Fitting a Helical Minibinder to a MobA-like Protein

The site considered here poses a problem of mixed chemistry. Its loops display hydrophobic side chains among arginines and glycines, while the neighboring helices carry many charged and polar groups. A binder must cover the greasy parts without burying polar groups that have no partner. The target is a MobA-like NTP transferase domain-containing protein from an Omnitrophica bacterium, and the binder is a helical protein of 92 residues. All structures and binding outcomes below are computed predictions, and none comes from an assay.

Target sequence: MEKEIGLAGAILAGGKNIRMGGQEKGFIRVGGIPLIRRTIDLLDKIFEEIILITNVPENFKDYSNRIIITSDIVKDVGPLGGIHSGLCRTSKEAVFFVACDMPFLKCEPIQREIGYFKRIQCDALVPRMGELIEPIHAVYKKSLSENLHNFLETGSNYSIRSFLDRIDARYFELEDNQSNREIFMNLNTHRDLKMVKKNAFENNEKINRFKGSTNSRF

Starting binder sequence: MSEEEEEETIELKEEFKEAMELYFELMEELYENFGKDNPILKEKYERQKSYLERFLKLYEENPGADNYNEALELFIDFMLNFFEFKEILDKQ

Here is the predicted structure of the unmutated complex.
């Protein structure tokens, strides 16, 4: 599989989790490996250039041979600050961003998303399942960097949704199903966990229907 | 951590437990009906039991917010093992 050369991948690793004693979210371990390492390894399969945006770059210096490490240029403005810094730092025409607290990411959905972005002309491509969007699993053009800077400097509303309303944002429509819900989970809110439980309930109902009507595999 | 944040953290741990119990029931049904002849699926099913037992022990020993990181790590490992099990099951 050839690596993507027109887009960079970027990881937003900003903010500490108070429930984790102020630790960075990317240091949680999955299968004994820090989640940030798993995310870097995943993006390394896809992207030639990888950018890590963090407020504690010294904690990641062991990765400096593999990735570009940068910090927020515009501070204290939420995830758009990290997106802005990634767009400024990249050498590529666009950047795929992902949050550092998404443990169930997969290469193939990312590859489908960036492939679609390359076929259309837009400022940003954001996945959408019904009413839900995931703007931190999304592609943004580098050319947005000045517009985003102005938005952050002059606005009082730093929401990603407000910024998307001001640019040519398109939506990568996804079927609202269990598999897609699981891929995009952050696992840090009651909302996300309610979706996980809903997926389990729906799977159990499918098994019960098959057991009652057929002997097919599920 | 504020008192409200501590309460929310304890509630999240309860949510982990409920999700793990539901997914374990699902995995048990899938294993019993479709997976018993596959030794890789058997190994993953036994691993899932171990994750759940370790989580329940950790949960019972300290129901407060202090072990949130350990609880979350067990939950994520458990969920990844389920996804791997399901992928192998679907391919056989």
């Amino acid at each position: 599989m050839e690596k993507e050369i027109g887009l960079a991948g970027a990881i937003l690793a900003g903010g500490k989790n108070i429930r984790m004693g102020g630790q960075e979210k990317g240091f949680i371990r999955v299968g004994g490996i820090p989640l940030i390492r798993r995310t870097i390894d995943l993006l390394d399969k896809i992207f030639e250039e990888i950018i890590l945006i963090t407020n504690v770059p010294e904690n990641f210096k062991d990765y400096s041979n593999r990735i570009i490490i940068t910090s927020d240029i515009v501070k204290d403005v939420g995830p758009l600050g990290g997106i802005h810094s990634g767009l400024c730092r990249t050498s590529k025409e666009a950047v795929f961003f992902v949050a550092c607290d998404m443990p169930f990411l997969k290469c193939e959905p990312i590859q489908r998303e960036i492939g679609y972005f390359k076929r259309i002309q837009c400022d940003a491509l954001v996945p959408r399942m019904g009413e839900l969007i995931e703007p931190i699993h999304a592609v943004y053009k580098k050319s947005l960097s000045e517009n985003l800077h102005n938005f952050l400097e002059t606005g009082s509303n730093y929401s990603i949704r407000s910024f998307l309303d001001r640019i040519d944002a398109r939506y990568f429509e996804l079927e609202d199903n269990q598999s897609n819900r699981e891929i995009f989970m952050n696992l840090n809110t009651h909302r996300d966990l309610k979706m996980v439980k809903k997926n389990a309930f729906e799977n159990n109902e499918k098994i019960n229907r098959f057991k009652g009507s057929t002997n097919s595999r599920f | 951590m504020s008192e409200e944040e501590e309460e929310e953290t304890i509630e999240l741990k309860e949510e982990f437990k409920e999700a793990m119990e539901l997914y374990f029931e699902l995995m048990e049904e899938l294993y019993e009906n479709f997976g018993k002849d596959n030794p890789i699926l058997k190994e993953k099913y036994e691993r899932q039991k171990s994750y759940l037992e370790r989580f329940l022990k950790l949960y019972e020993e300290n129901p407060g917010a202090d072990n949130y990181n350990e609880a979350l790590e067990l939950f994520i490992d458990f969920m990844l093992n389920f996804f791997e099990f399901k992928e192998i099951l679907d391919k056989q």

The binder meets the target with its first and third helices. Each variant is built on the running best and compared with it, beginning with the starting design.

The first variant changes Y to F at position 68 and L to E at position 72, both in helix 3. Binder Y68 rests against target R19 and M20, and L72 against target I28. When the pair is modeled, the complex is strongly destabilized, and the variant is discarded. No reliable binding arrangement emerges. A carboxylate pressed against an isoleucine is the likelier culprit, although the lost tyrosine hydroxyl may also matter.

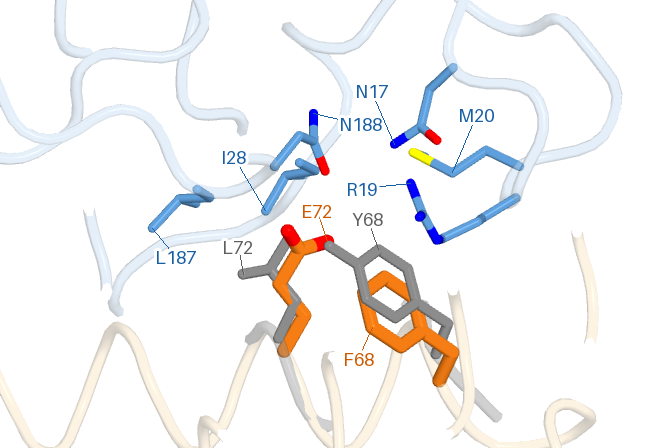
L to E at position 72 and Y to F at position 68 near target R19, M20, I28 and L187, with old side chains in gray, new ones in orange and target residues in blue. In every panel, a dashed line is a polar contact in that particular model; the discussion ignores those that don't recur across predictions.

The next mutation is I to R at position 76, where the isoleucine sits among target V30, P103 and L187. Benchmarked against the running best, this variant ranks far lower for predicted binding and is dropped. It cannot be placed on the target with confidence. This hydrophobic patch probably has neither room for a long arginine nor a partner for its charge.

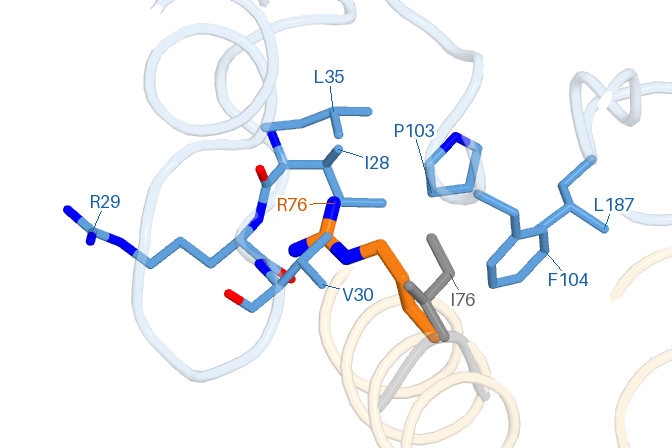
I to R at position 76, laid onto the earlier design's pose, with target V30, P103, F104 and L187.

In helix 1, E to K at position 25 reverses the charge of a residue that makes no lasting contact with the target. The mutation is predicted to enhance affinity, and the variant becomes the running best. The lysine makes no lasting contact either, though binder M1 now touches target I18. The contacts do not explain the gain.

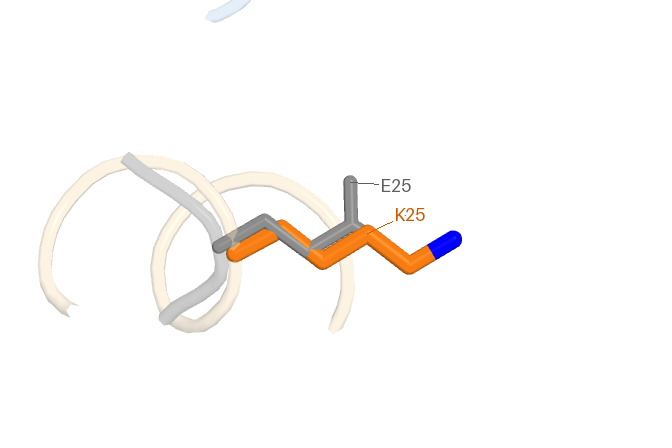
E to K at position 25, with no target residue near enough to be drawn.

The following variant combines L to V at position 72 with F to V at position 83. In the running best, L72 lies against target I28 and L187, and F83 against target F104 and E182. By prediction, the variant is much the weaker binder, and it is set aside. No dependable pose is found. Valine keeps both positions hydrophobic but probably cannot reach across the interface; the two losses cannot be weighed separately.

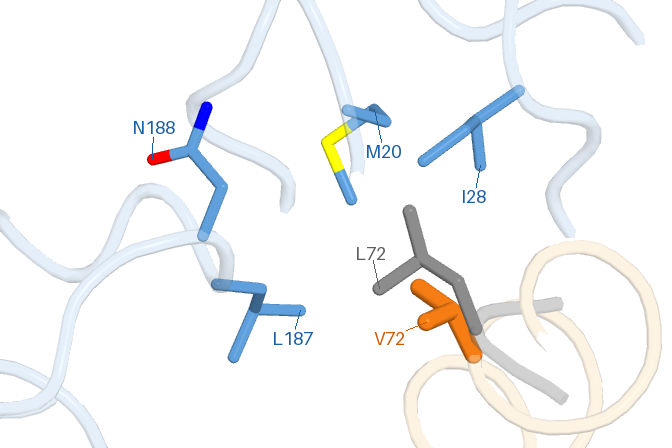
L to V at position 72, with target M20, I28, L187 and N188.

Three mutations come together next: L to Q at position 26, Y to L at position 45 and I to L at position 76. Binder L26 touches target N203, N204 and I207, Y45 in helix 2 has no steady target contact, and I76 meets target V30, P103, F104 and L187. In the model, the complex is stabilized, and all three are carried forward. Q26 stays beside both asparagines and forms a backbone hydrogen bond with target N204, while L45 remains out of contact. L76 keeps the isoleucine's partners and adds target I28. Leucine branches farther from the backbone and may fit the patch better, but this variant cannot assign the credit.

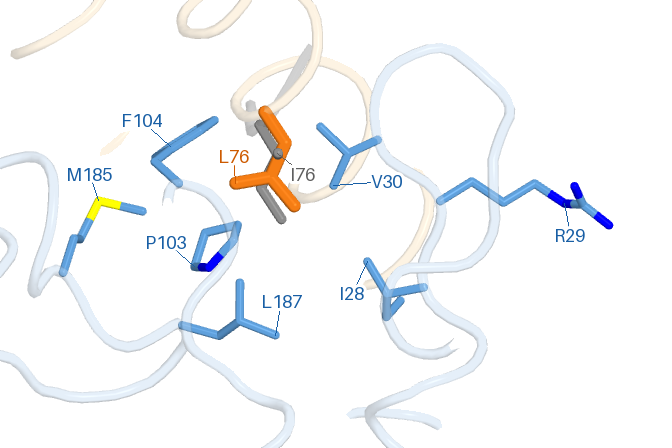
I to L at position 76, with target I28, V30, P103, F104 and L187.

Another variant changes Y to F at position 23, D to Q at position 77 and L to T at position 80. Binder Y23 hydrogen-bonds to target E182 and lies against V196 and A200. D77 bonds to the backbone of target G31, and L80 touches target V30. The variant ranks far below the running best in computed binding and is not kept. Its placement on the target is uncertain. Losing the hydroxyl, altering the backbone's partner and putting a small polar residue beside a valine could each contribute.

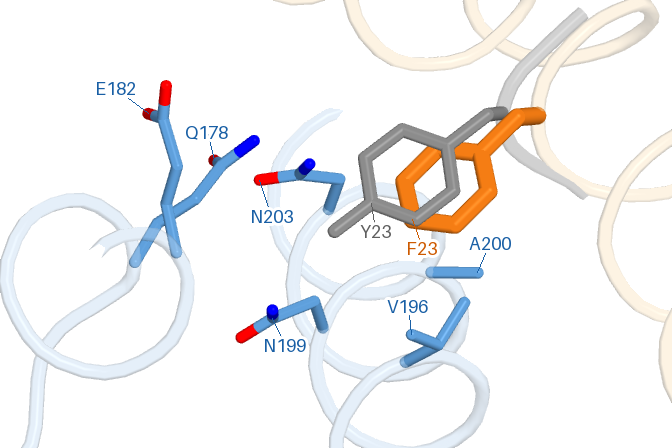
Y to F at position 23, with target E182, V196, N199 and A200.

The mutation L to V at position 76 shortens the side chain that spans target I28, V30, P103, F104 and L187. Its predicted effect is to reduce affinity, so leucine stays. Valine still meets V30, P103 and F104 but no longer reaches I28 or L187. Since nothing else is mutated, this suggests that the position needs reach as well as hydrophobicity.

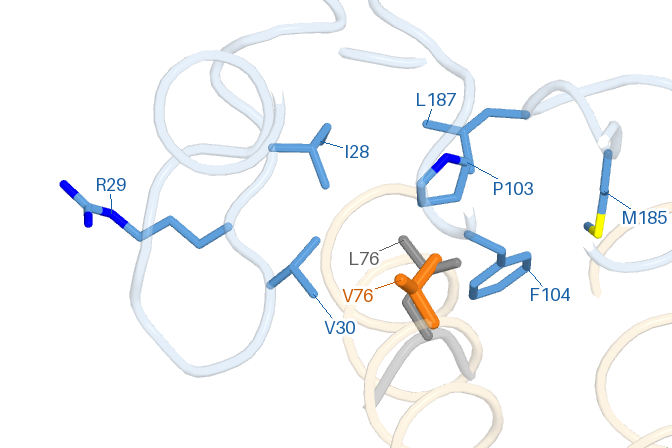
L to V at position 76, with target I28, V30, P103, F104 and L187.

The next variant has T to I at position 9, N to D at position 69 and L to I at position 76. Binder T9 hydrogen-bonds to target R19, N69 touches target M20 and I28, and L76 covers the hydrophobic patch. Versus the running best, it is expected to be a far weaker binder and is discarded. I9, which has no hydroxyl, contacts target M20 instead of R19. D69 trades M20 for a hydrogen bond to the backbone of target Q23, and I76 loses target I28. Binder E8 and Y68 also lose their hold on R19, so disruption around that arginine is a plausible part of the cost.

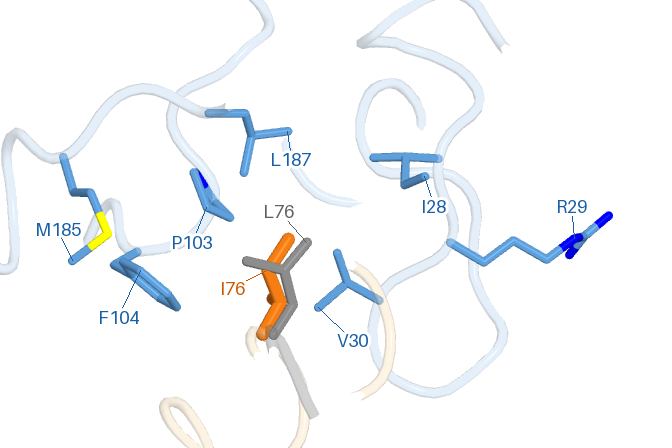
L to I at position 76, with target I28, V30, P103, F104 and L187.

The mutation Q to E at position 26 puts a charge on the residue beside target N203 and N204. When it is modeled, the complex is essentially unaffected, and glutamine is retained. The glutamate gives up N204 and hydrogen-bonds to N203, apparently an even exchange.

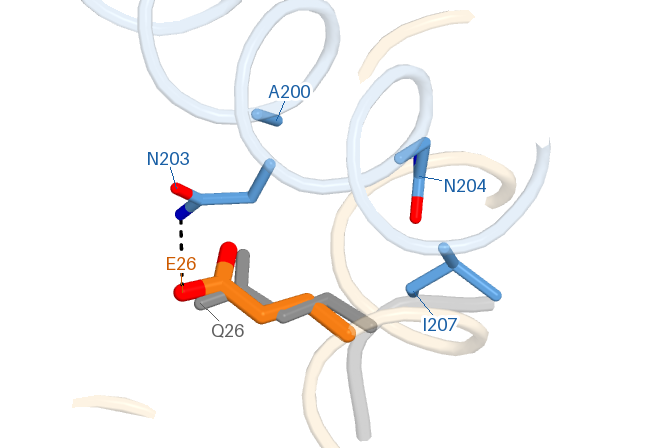
Q to E at position 26, with target A200, N203, N204 and I207.

The same glutamine, with its backbone bond to target N204, is then changed by Q to L at position 26. This variant ranks about equally for predicted binding, and the running best stands. Leucine settles against target A200 and N203. Neutral polar, acidic and hydrophobic residues all serve here, so the earlier three-mutation gain more likely came from position 76 or 45.

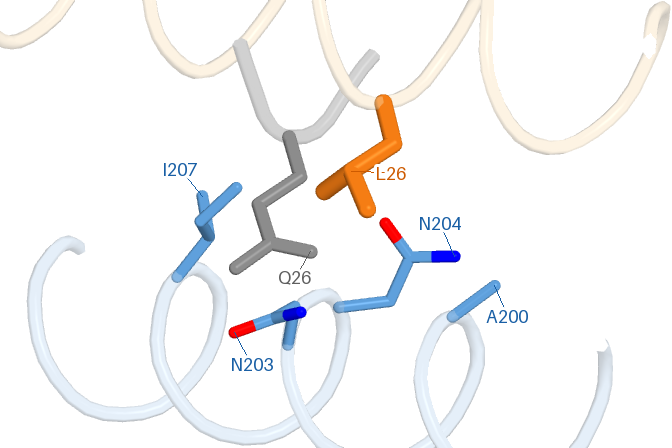
Q to L at position 26, with target A200, N203, N204 and I207.

A further variant changes E to F at position 18, E to Q at position 73 and F to Y at position 75. Binder E18 forms a salt bridge with target K197. E73 touches target I28 and R29 and bonds to the R29 backbone, while F75 rests on target L193. Together the mutations are predicted to reduce affinity sharply, and none is kept. The binder shifts: F18 moves to target A200, Q73 only grazes its former partners, and Y75 meets target M185. The lost polar links may be responsible, but the shift obscures individual effects.

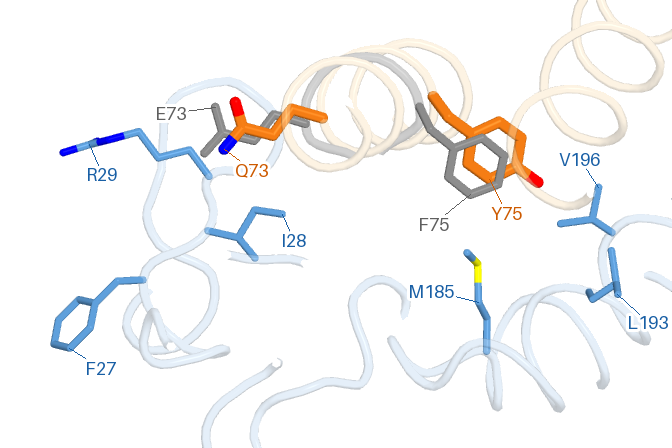
E to Q at position 73 and F to Y at position 75, with target I28, R29, M185 and L193.

Next come Y to W at position 23 and E to F at position 73, replacing residues that hydrogen-bond to target E182 and the backbone of target R29, respectively. The variant is computed to be much weaker than the running best and is dropped. W23 lies against target V196, N199 and A200, and F73 against target I28, but both hydrogen bonds are gone. So are the polar links from binder E8 and T9 to target R19. Aromatic surface seems a poor substitute for these interactions.

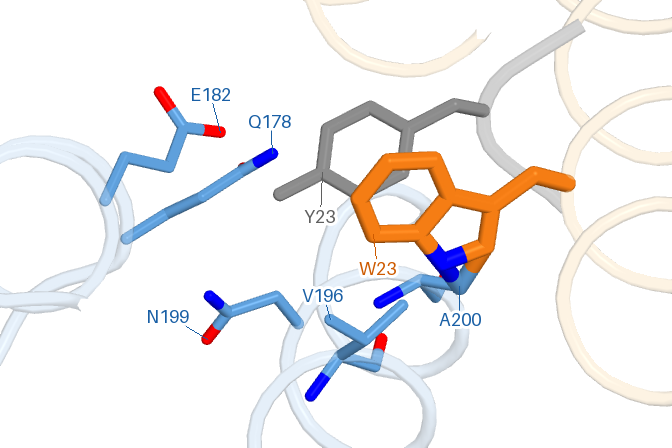
Y to W at position 23, with target E182, V196, N199 and A200.

Near the start of helix 1, a variant pairs E to L at position 5 with E to K at position 8. Binder E5 only brushes target I18 and R19, whereas E8 forms a salt bridge with R19. The modeled complex is destabilized, and both glutamates stay. L5 gains packing against I18, but K8 makes little contact and binder T9 loses its hydrogen bond to R19. Replacing an attraction to the arginine with a like charge probably outweighs the new packing.

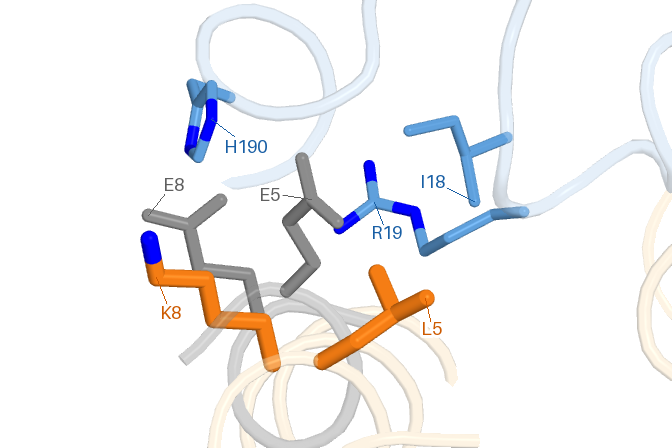
E to L at position 5 and E to K at position 8, with the old binder laid onto the new pose beside target I18, R19 and H190.

The mutation E to W at position 18 replaces the salt-bridge partner of target K197. Benchmarked against the running best, the variant ranks lower for predicted binding and is not adopted. Tryptophan lies against the lysine but cannot balance its charge, and binder F75 loses contact with target L193. A carboxylate appears to suit this position better than a large ring.

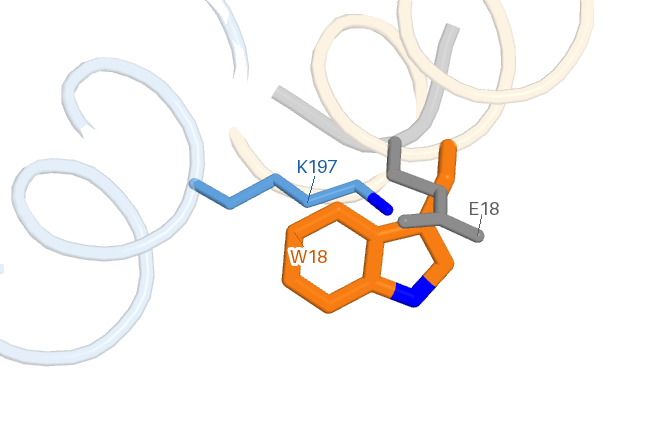
E to W at position 18, with target K197.

Another variant combines N to I at position 69 with K to R at position 86, both in helix 3. Binder N69 touches target M20 and I28, and K86 has no steady partner. The pair is predicted to enhance affinity and is carried forward. I69 keeps the contact with M20, though not I28, and R86 forms a salt bridge with target E182. Binder Y23 also packs against E182, and Q26 hydrogen-bonds to target Q178. A nonpolar neighbor for methionine and a far-reaching guanidinium for glutamate both make chemical sense, but their contributions are not separated.

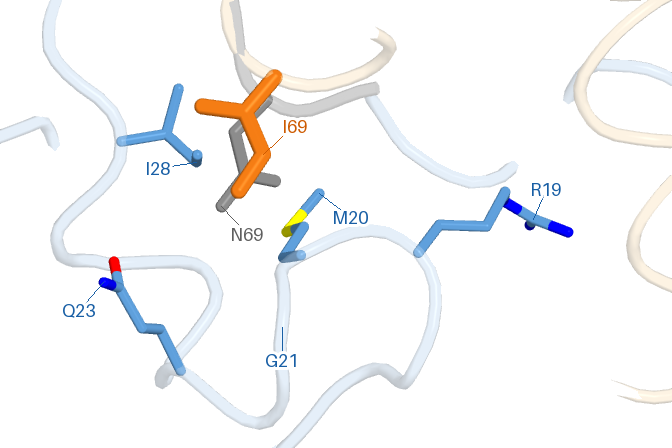
N to I at position 69, with target R19, M20, Q23 and I28.

This variant is the best overall. It carries K25, Q26, L45, I69, L76 and R86, has a confidently modeled interface, and is predicted to bind far better than the starting design.

Final binder sequence: MSEEEEEETIELKEEFKEAMELYFKQMEELYENFGKDNPILKEKLERQKSYLERFLKLYEENPGADNYIEALELFLDFMLNFFEFREILDKQ

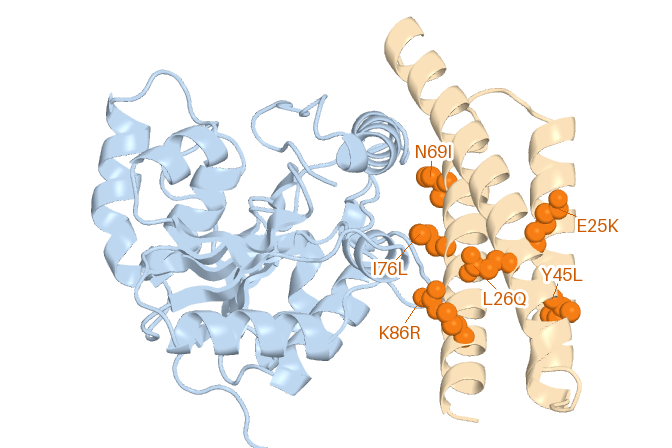
The final complex, with the target in pale blue, the binder in pale orange and side chains that differ from the start as orange spheres.

For this target, the predictions favor a hydrophobic face on helix 3 with enough reach to cover the loops. The clearest case is binder position 76, where leucine against target V30, P103 and F104 outperforms valine, and arginine is strongly disfavored. Binder L72 against target I28 and L187, L80 against V30, and F83 against F104 complete this face, with I69 against M20, though these were changed only in combinations.

Around that face, the predictions favor matched polar partners: binder E8 and T9 near target R19, E73 and D77 at the backbone of target R29 and G31, and Y23 and R86 at target E182. Much of this evidence also comes from combined mutations. Glutamate is preferred to tryptophan at position 18, although its salt bridge is not among the final model's contacts, and position 26 is tolerant. The changes to avoid are placing charge in the hydrophobic patch, shortening the side chains that cover it, setting a positive charge beside target R19, and trading salt bridges or hydrogen bonds for aromatic bulk.